The target is the cellobiose-specific IIA component of a bacterial phosphotransferase system (PTS).

Target sequence: MEEENYTVAFQLITSAGTARSSALMAIEAAREFDFVGAENNMKEASEAICEAHRIQTEMLQQEAAGKPIVLNIILVHAQDHLTMAIETTKNAEEFIHIYKMLKKVTDKLGIENIVED

Starting nanobody, numbered sequentially along the chain: QVKLEESGGGSVQTGGSLRLTCAASGRTVSYRPMGWFRQAPGKEREFVSGISPFGRPTGYADSVKGRFTISRDNAKNTVDLQMNSLKPEDTAIYYCAASDGYRPIREPSDVDYWGQGTQVTVSS

In silico complex, binder last:
Amino acid sequence: MEEENYTVAFQLITSAGTARSSALMAIEAAREFDFVGAENNMKEASEAICEAHRIQTEMLQQEAAGKPIVLNIILVHAQDHLTMAIETTKNAEEFIHIYKMLKKVTDKLGIENIVED
Amino acid sequence: QVKLEESGGGSVQTGGSLRLTCAASGRTVSYRPMGWFRQAPGKEREFVSGISPFGRPTGYADSVKGRFTISRDNAKNTVDLQMNSLKPEDTAIYYCAASDGYRPIREPSDVDYWGQGTQVTVSS
Repeated sequence: MEEENYTVAFQLITSAGTARSSALMAIEAAREFDFVGAENNMKEASEAICEAHRIQTEMLQQEAAGKPIVLNIILVHAQDHLTMAIETTKNAEEFIHIYKMLKKVTDKLGIENIVED
Repeated sequence: QVKLEESGGGSVQTGGSLRLTCAASGRTVSYRPMGWFRQAPGKEREFVSGISPFGRPTGYADSVKGRFTISRDNAKNTVDLQMNSLKPEDTAIYYCAASDGYRPIREPSDVDYWGQGTQVTVSS
């Protein structure tokens, strides 16, 4: 019981971390105008968030069946990670849109590789 | 924000087919889980089908499995529901649904955006 609660929390953190990492890689790919790579990373990010929600649904089903999950600080922390992953992924969508617009502008102007780090 | 608009509803005889289309405007939904619900008169809104952000069907209600097929075209920003072998009990208002938080669509509580609905009537 106690070990299962920590296992669920770490599974949520892992899924959220995968999603956030993939979303950041999508932004990186889009910065280089690699929109196929950006789309592939967004697919991974969205699927990882969907998996985290599946885990949450199983917890809710257990609670509805009279087997409540004991709330602990690591499980609360896992929810913070999921929220951050969702917001990072939404931000990645906007960055991809912006870089697509930038690509159109640079193509029209005949300018290549204007991104400076 | 996102506006969802259903089309393709109408009246058909038992055994007929209809294809519903949900078109999104305002913002692309190509990264969102989506689905279809329906509500018969006097009943609660019930799940019909769901689809992942990139086109994998995520579920069908038992009552429609084998007869209905969900699909999406992210380039056109649309989700379709092909309804075959229609029965009178399929008569309902059909609603397109989308999740903003990447939550798979299975219950009304998973839905952040609803369409206005389209009437499907199946006569004997």

Every structure and binding outcome here is a computed prediction, not a measurement.

## Variant 1

Q: Binder Y31 hydrogen-bonds to target E39, D100 forms a salt bridge with target K90, and Y102 lies against target S46, I49, I86, T89 and K90 while hydrogen-bonding to E93. What do Y31K, D100N and Y102W do?

A: The variant ranks far worse, and the starting design remains the running best. No reliable binding arrangement emerges. Disturbing both tyrosines and a salt bridge may remove too much, but their effects cannot be separated.

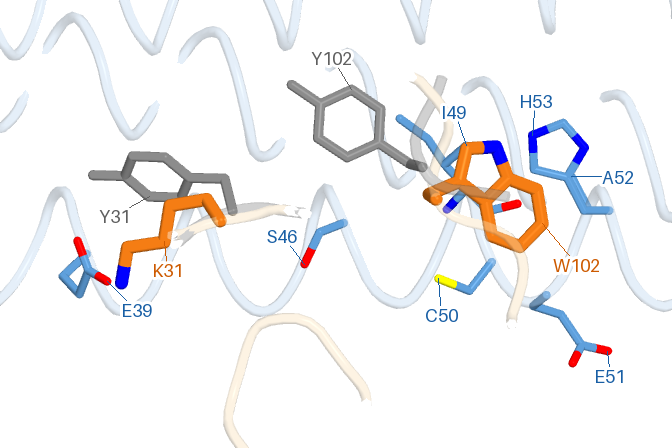
Binder Y102W and Y31K laid onto the earlier pose near target E39, S46 and I49, with old side chains gray, new ones orange and target residues blue. These views use one predicted model apiece and draw its polar contacts as dashes; a bond that most other predictions lack is treated as absent in the text.

## Variant 2

Q: Binder P33 only grazes target C50. What happens when P33R joins Y31A and Y102W, which replace the same two tyrosines?

A: The predicted effect is strongly negative, so nothing is kept. Again the model cannot place the binder with confidence. Losing Y31 and enlarging residue 102 are shared with variant 1, making either a suspect.

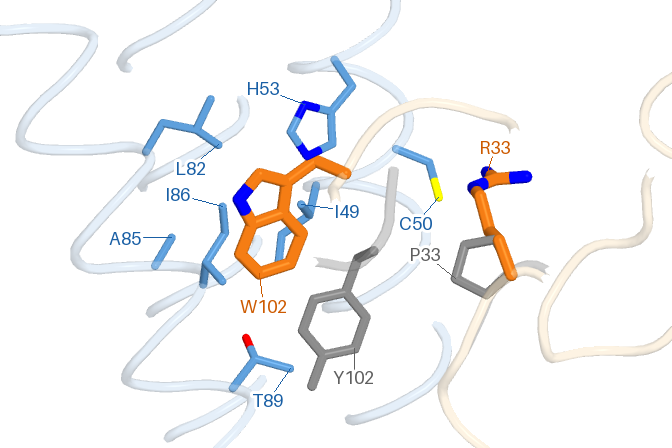
Y102W and P33R laid onto the earlier pose near target I49, C50 and I86.

## Variant 3

Q: Binder P104, in CDR3, rests on target C50 and H53. How does P104E fare?

A: It is predicted to bind better and becomes the running best. The glutamate keeps the C50 contact but leaves H53, so contacts do not explain the gain. Removing proline may let the loop settle more comfortably.

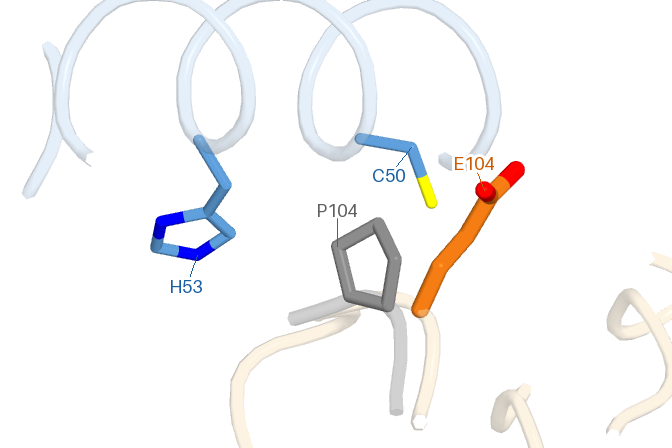
P104E beside target C50 and H53.

## Variant 4

Q: In CDR2, binder F54 touches target M42 and K43, while P57 has no consistent partner. Binder Y102 still hydrogen-bonds to target E93. What follows from F54L, P57V and Y102F?

A: This variant ranks better, and all three substitutions carry forward. The pose shifts. L54 meets target K43, E44 and E47, with a backbone hydrogen bond to E47, and V57 reaches target C50, E51 and R54. F102 lies against target M42, S46, I49, T89 and K90, with a backbone hydrogen bond to S46. Binder S30 takes over from Y31 at target E39, and binder D100 loses its salt bridge. Broader CDR2 packing plausibly helps, though no substitution earns the credit alone.

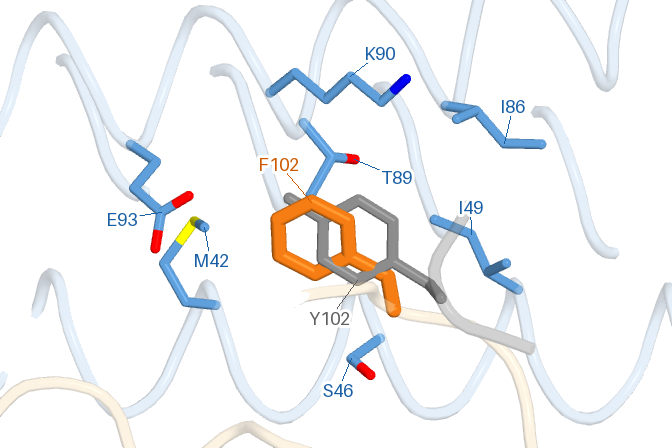
Y102F among target M42, S46, I49, T89, K90 and E93.

## Variant 5

Q: Binder Y31 now contacts target M42, K43, S46 and E93. Binder P53 sits on target S46, and G55 skims target E47. What is the effect of Y31N, P53V and G55A?

A: The set is computed to be highly unfavorable and is dropped. N31 retains only target K43, V53 touches K43 and S46, and A55 still skims E47. Losing the tyrosine's ring and hydrogen bonds is a likely cause, although the CDR2 changes may contribute.

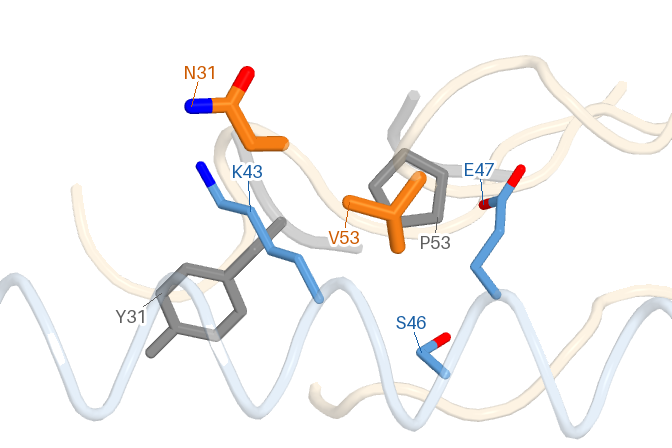
Y31N and P53V near target K43, S46 and E47, with the old binder laid onto the new pose.

## Variant 6

Q: Binder S30 hydrogen-bonds to target E39, L54 spans target K43, E44 and E47, and F102 covers the patch around target M42 and T89. How do S30N, L54A and F102T compare?

A: They rank far below the running best. N30 loses the hydrogen bond, A54 keeps only target E47, and T102 only target S46 and T89. The smaller side chains at 54 and 102 probably leave surface uncovered, compounding the loss at 30.

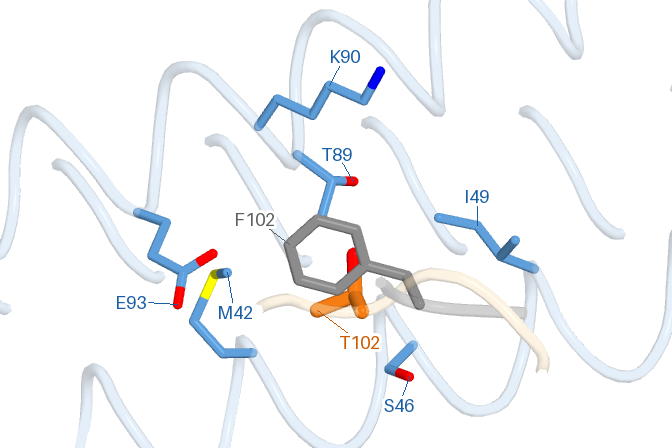
F102T near target M42, S46, I49, T89 and K90.

## Variant 7

Q: What does S30Q alone do, replacing the binder serine that bonds to target E39?

A: Predicted binding is much worse, and serine stays. Glutamine only brushes target E39 and K43. Its amide can donate hydrogen bonds, but the longer side chain apparently cannot position it as serine positions its hydroxyl.

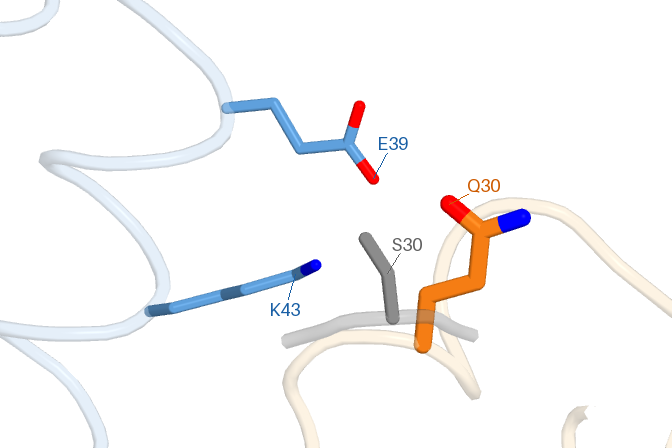
S30Q beside target E39 and K43.

## Variant 8

Q: Binder Y31 bonds to target S46 and E93, V57 lies on target C50, E51 and R54, and R103 leans on target H53. What comes of Y31V, V57R and R103P?

A: The effect is computed to be sharply negative, and the variant is discarded. No dependable pose is found. Losing Y31 is again a suspect, though arginine could crowd position 57 and proline could distort CDR3.

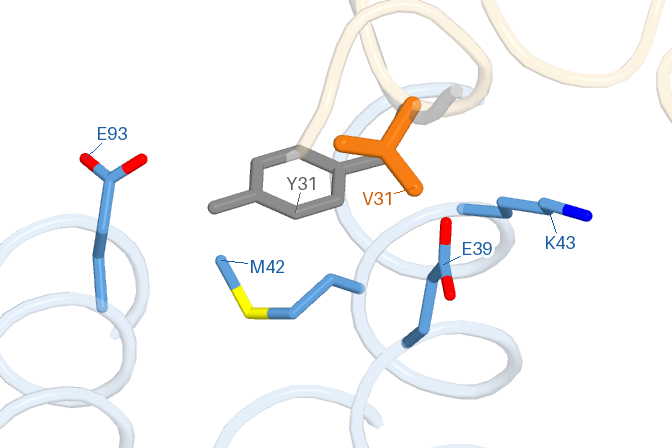
Y31V laid onto the earlier pose near target E39, M42, K43 and E93.

## Variant 9

Q: Binder S30's partner, target E39, is negatively charged. How does the positively charged S30R perform?

A: It ranks far worse, leaving the running best unchanged. Arginine makes only glancing contact with E39 and forms no salt bridge. As with glutamine, fit seems to matter more than the potential for attraction.

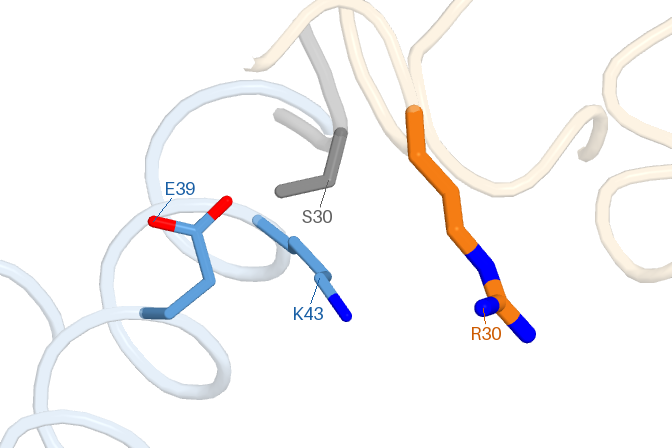
S30R beside target E39 and K43.

## Variant 10

Q: Binder S30 bonds to target E39, P53 touches target S46, and F102 packs between target M42, I49 and K90. What results from S30E, P53H and F102D?

A: The variant is predicted to bind far worse and is set aside. Its placement is uncertain, so any explanation is tentative. E30 could repel target E39, H53 on the binder could crowd target S46, and D102 would put charge where a nonpolar ring was.

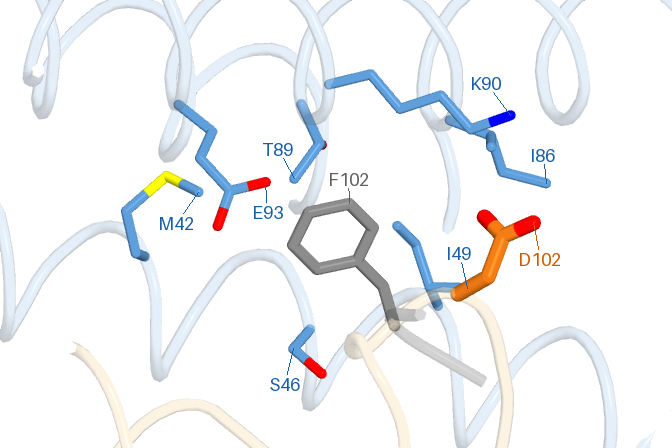
F102D laid onto the earlier pose near target M42, I49, T89 and K90.

## Variant 11

Q: Binder F102 contacts target M42, S46, I49, T89 and K90. What does F102P do by itself?

A: The predicted effect is negative, so phenylalanine stays. Proline preserves most contacts, including the backbone bond to target S46, but misses M42. Binder Y31 also loses its hydrogen bond to target E93. A larger ring probably fills this site better and supports its neighbor.

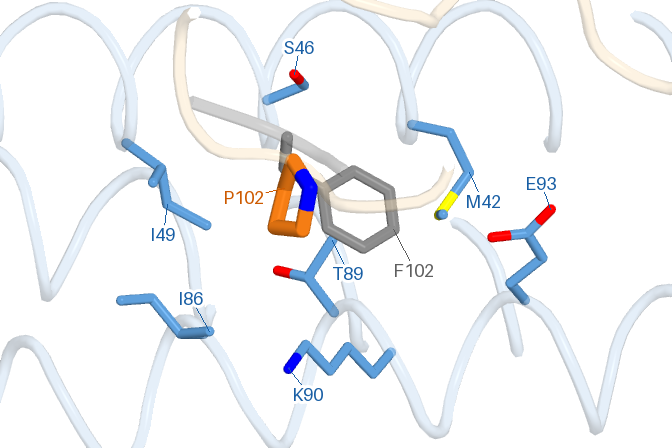
F102P among target M42, S46, I49, T89 and K90.

## Variant 12

Q: Binder T28 grazes target E93, F102 occupies the patch around target M42, and R103 rests on target H53. How do T28S, F102Y and R103G fare?

A: The ranking is essentially unchanged, and none is adopted. S28 grazes target E39. Y102 hydrogen-bonds to target E93 but loses I49. G103 makes only light contact, while binder E104 gains hydrogen bonds with target H53 and R54. Gains and losses may cancel, and either ring seems acceptable at 102.

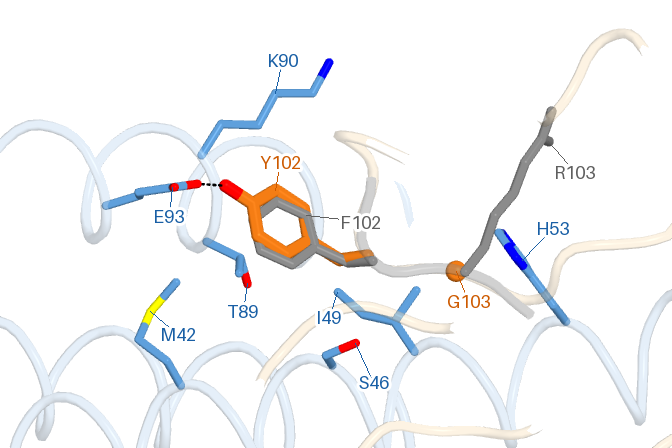
F102Y and R103G near target M42, H53, K90 and E93.

## Variant 13

Q: Binder S30 bonds to target E39, G55 skims target E47, and V57 covers target C50, E51 and R54. What happens with S30G, G55S and V57G?

A: The combination is computed to be very unfavorable and is not retained. The model settles on no trustworthy pose. The new glycines remove a hydroxyl and a packing group and may loosen both loops, but G55S could also be responsible.

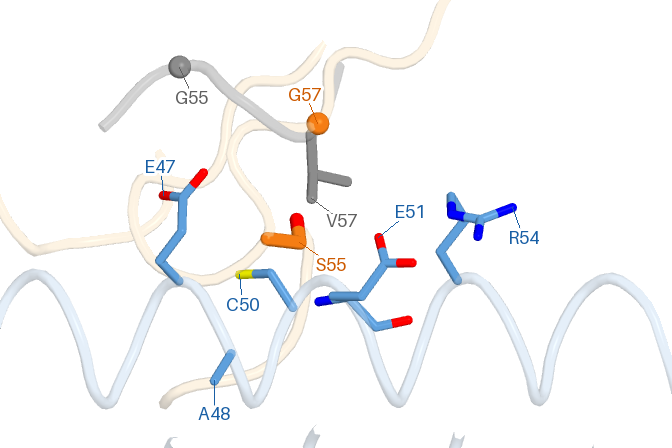
V57G and G55S laid onto the earlier pose near target E47, C50, E51 and R54.

## Variant 14

Q: Binder S52 hydrogen-bonds to target E47 and touches C50, D100 has no stable partner, and R103 rests on target H53. What do S52A, D100E and R103G do?

A: The variant ranks better and becomes the running best. A52 packs against target E47 and C50, E100 remains without a partner, and G103 lightly touches target I49, C50 and H53. Binder V57 gains target E47, and binder E104 gains a backbone hydrogen bond to target H53, while binder Y31 loses its bond to target S46. Closer CDR2 packing may help. R103G also appeared in the neutral variant 12, so its own contribution is unclear.

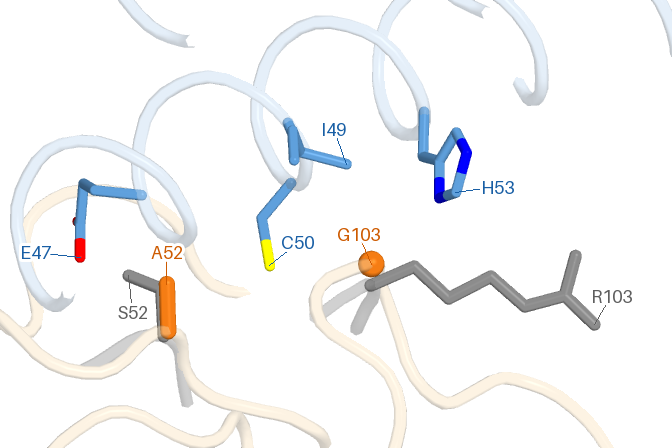
R103G and S52A near target E47, I49, C50 and H53.

## Variant 15

Q: Binder T28 makes only marginal contact with target E93. What is the effect of T28E?

A: Predicted binding stays about level, and threonine is kept. E28 touches target E93 and H97 and hydrogen-bonds to H97. Repulsion from the like-charged E93 may offset that gain.

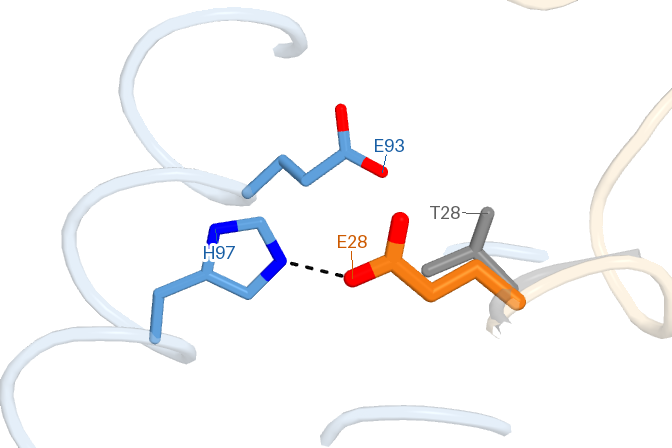
T28E beside target E93 and H97.

## What this target wants

The best design is variant 14, which ranks far better than the start and has a confidently predicted interface. It carries S52A, F54L, P57V, D100E, Y102F, R103G and P104E.

Final sequence: QVKLEESGGGSVQTGGSLRLTCAASGRTVSYRPMGWFRQAPGKEREFVSGIAPLGRVTGYADSVKGRFTISRDNAKNTVDLQMNSLKPEDTAIYYCAASEGFGEIREPSDVDYWGQGTQVTVSS

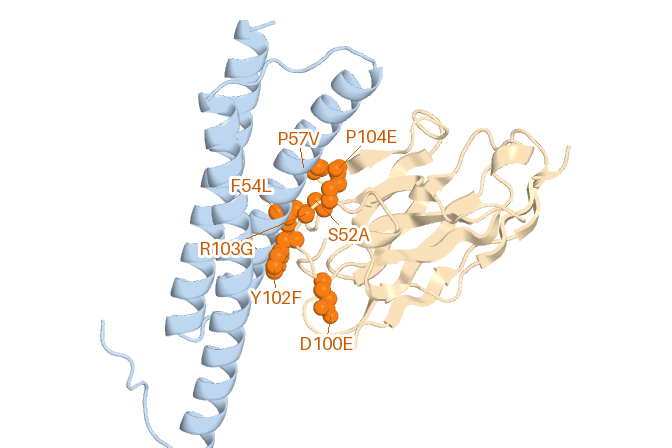
The final complex, with the target pale blue, the binder pale orange and side chains that differ from the start as orange spheres.

In CDR1, the predictions favor a short hydroxyl side chain, serine, at binder position 30 to bond with target E39. They also favor keeping Y31 against target M42, K43 and E93, although it was only replaced in combinations. Binder R32, never varied, forms a salt bridge with target E93.

In CDR2, they favor the nonpolar set A52, P53, L54 and V57 along the target helix from K43 to R54, with backbone hydrogen bonds to E47. Binder R56, also never varied, pairs with target E44.

In CDR3, they favor phenylalanine, or possibly tyrosine, at 102 against target M42, S46, T89 and K90. Glycine is tolerated at 103, and glutamate is preferred to proline at 104, where it ends up bonding to target H53 and T57.

The clearest things to avoid are long side chains at 30 and proline at 102. On the weaker evidence of combined substitutions, the predictions also disfavor replacing Y31, trimming 54 or 57, and placing tryptophan or a small polar residue at 102.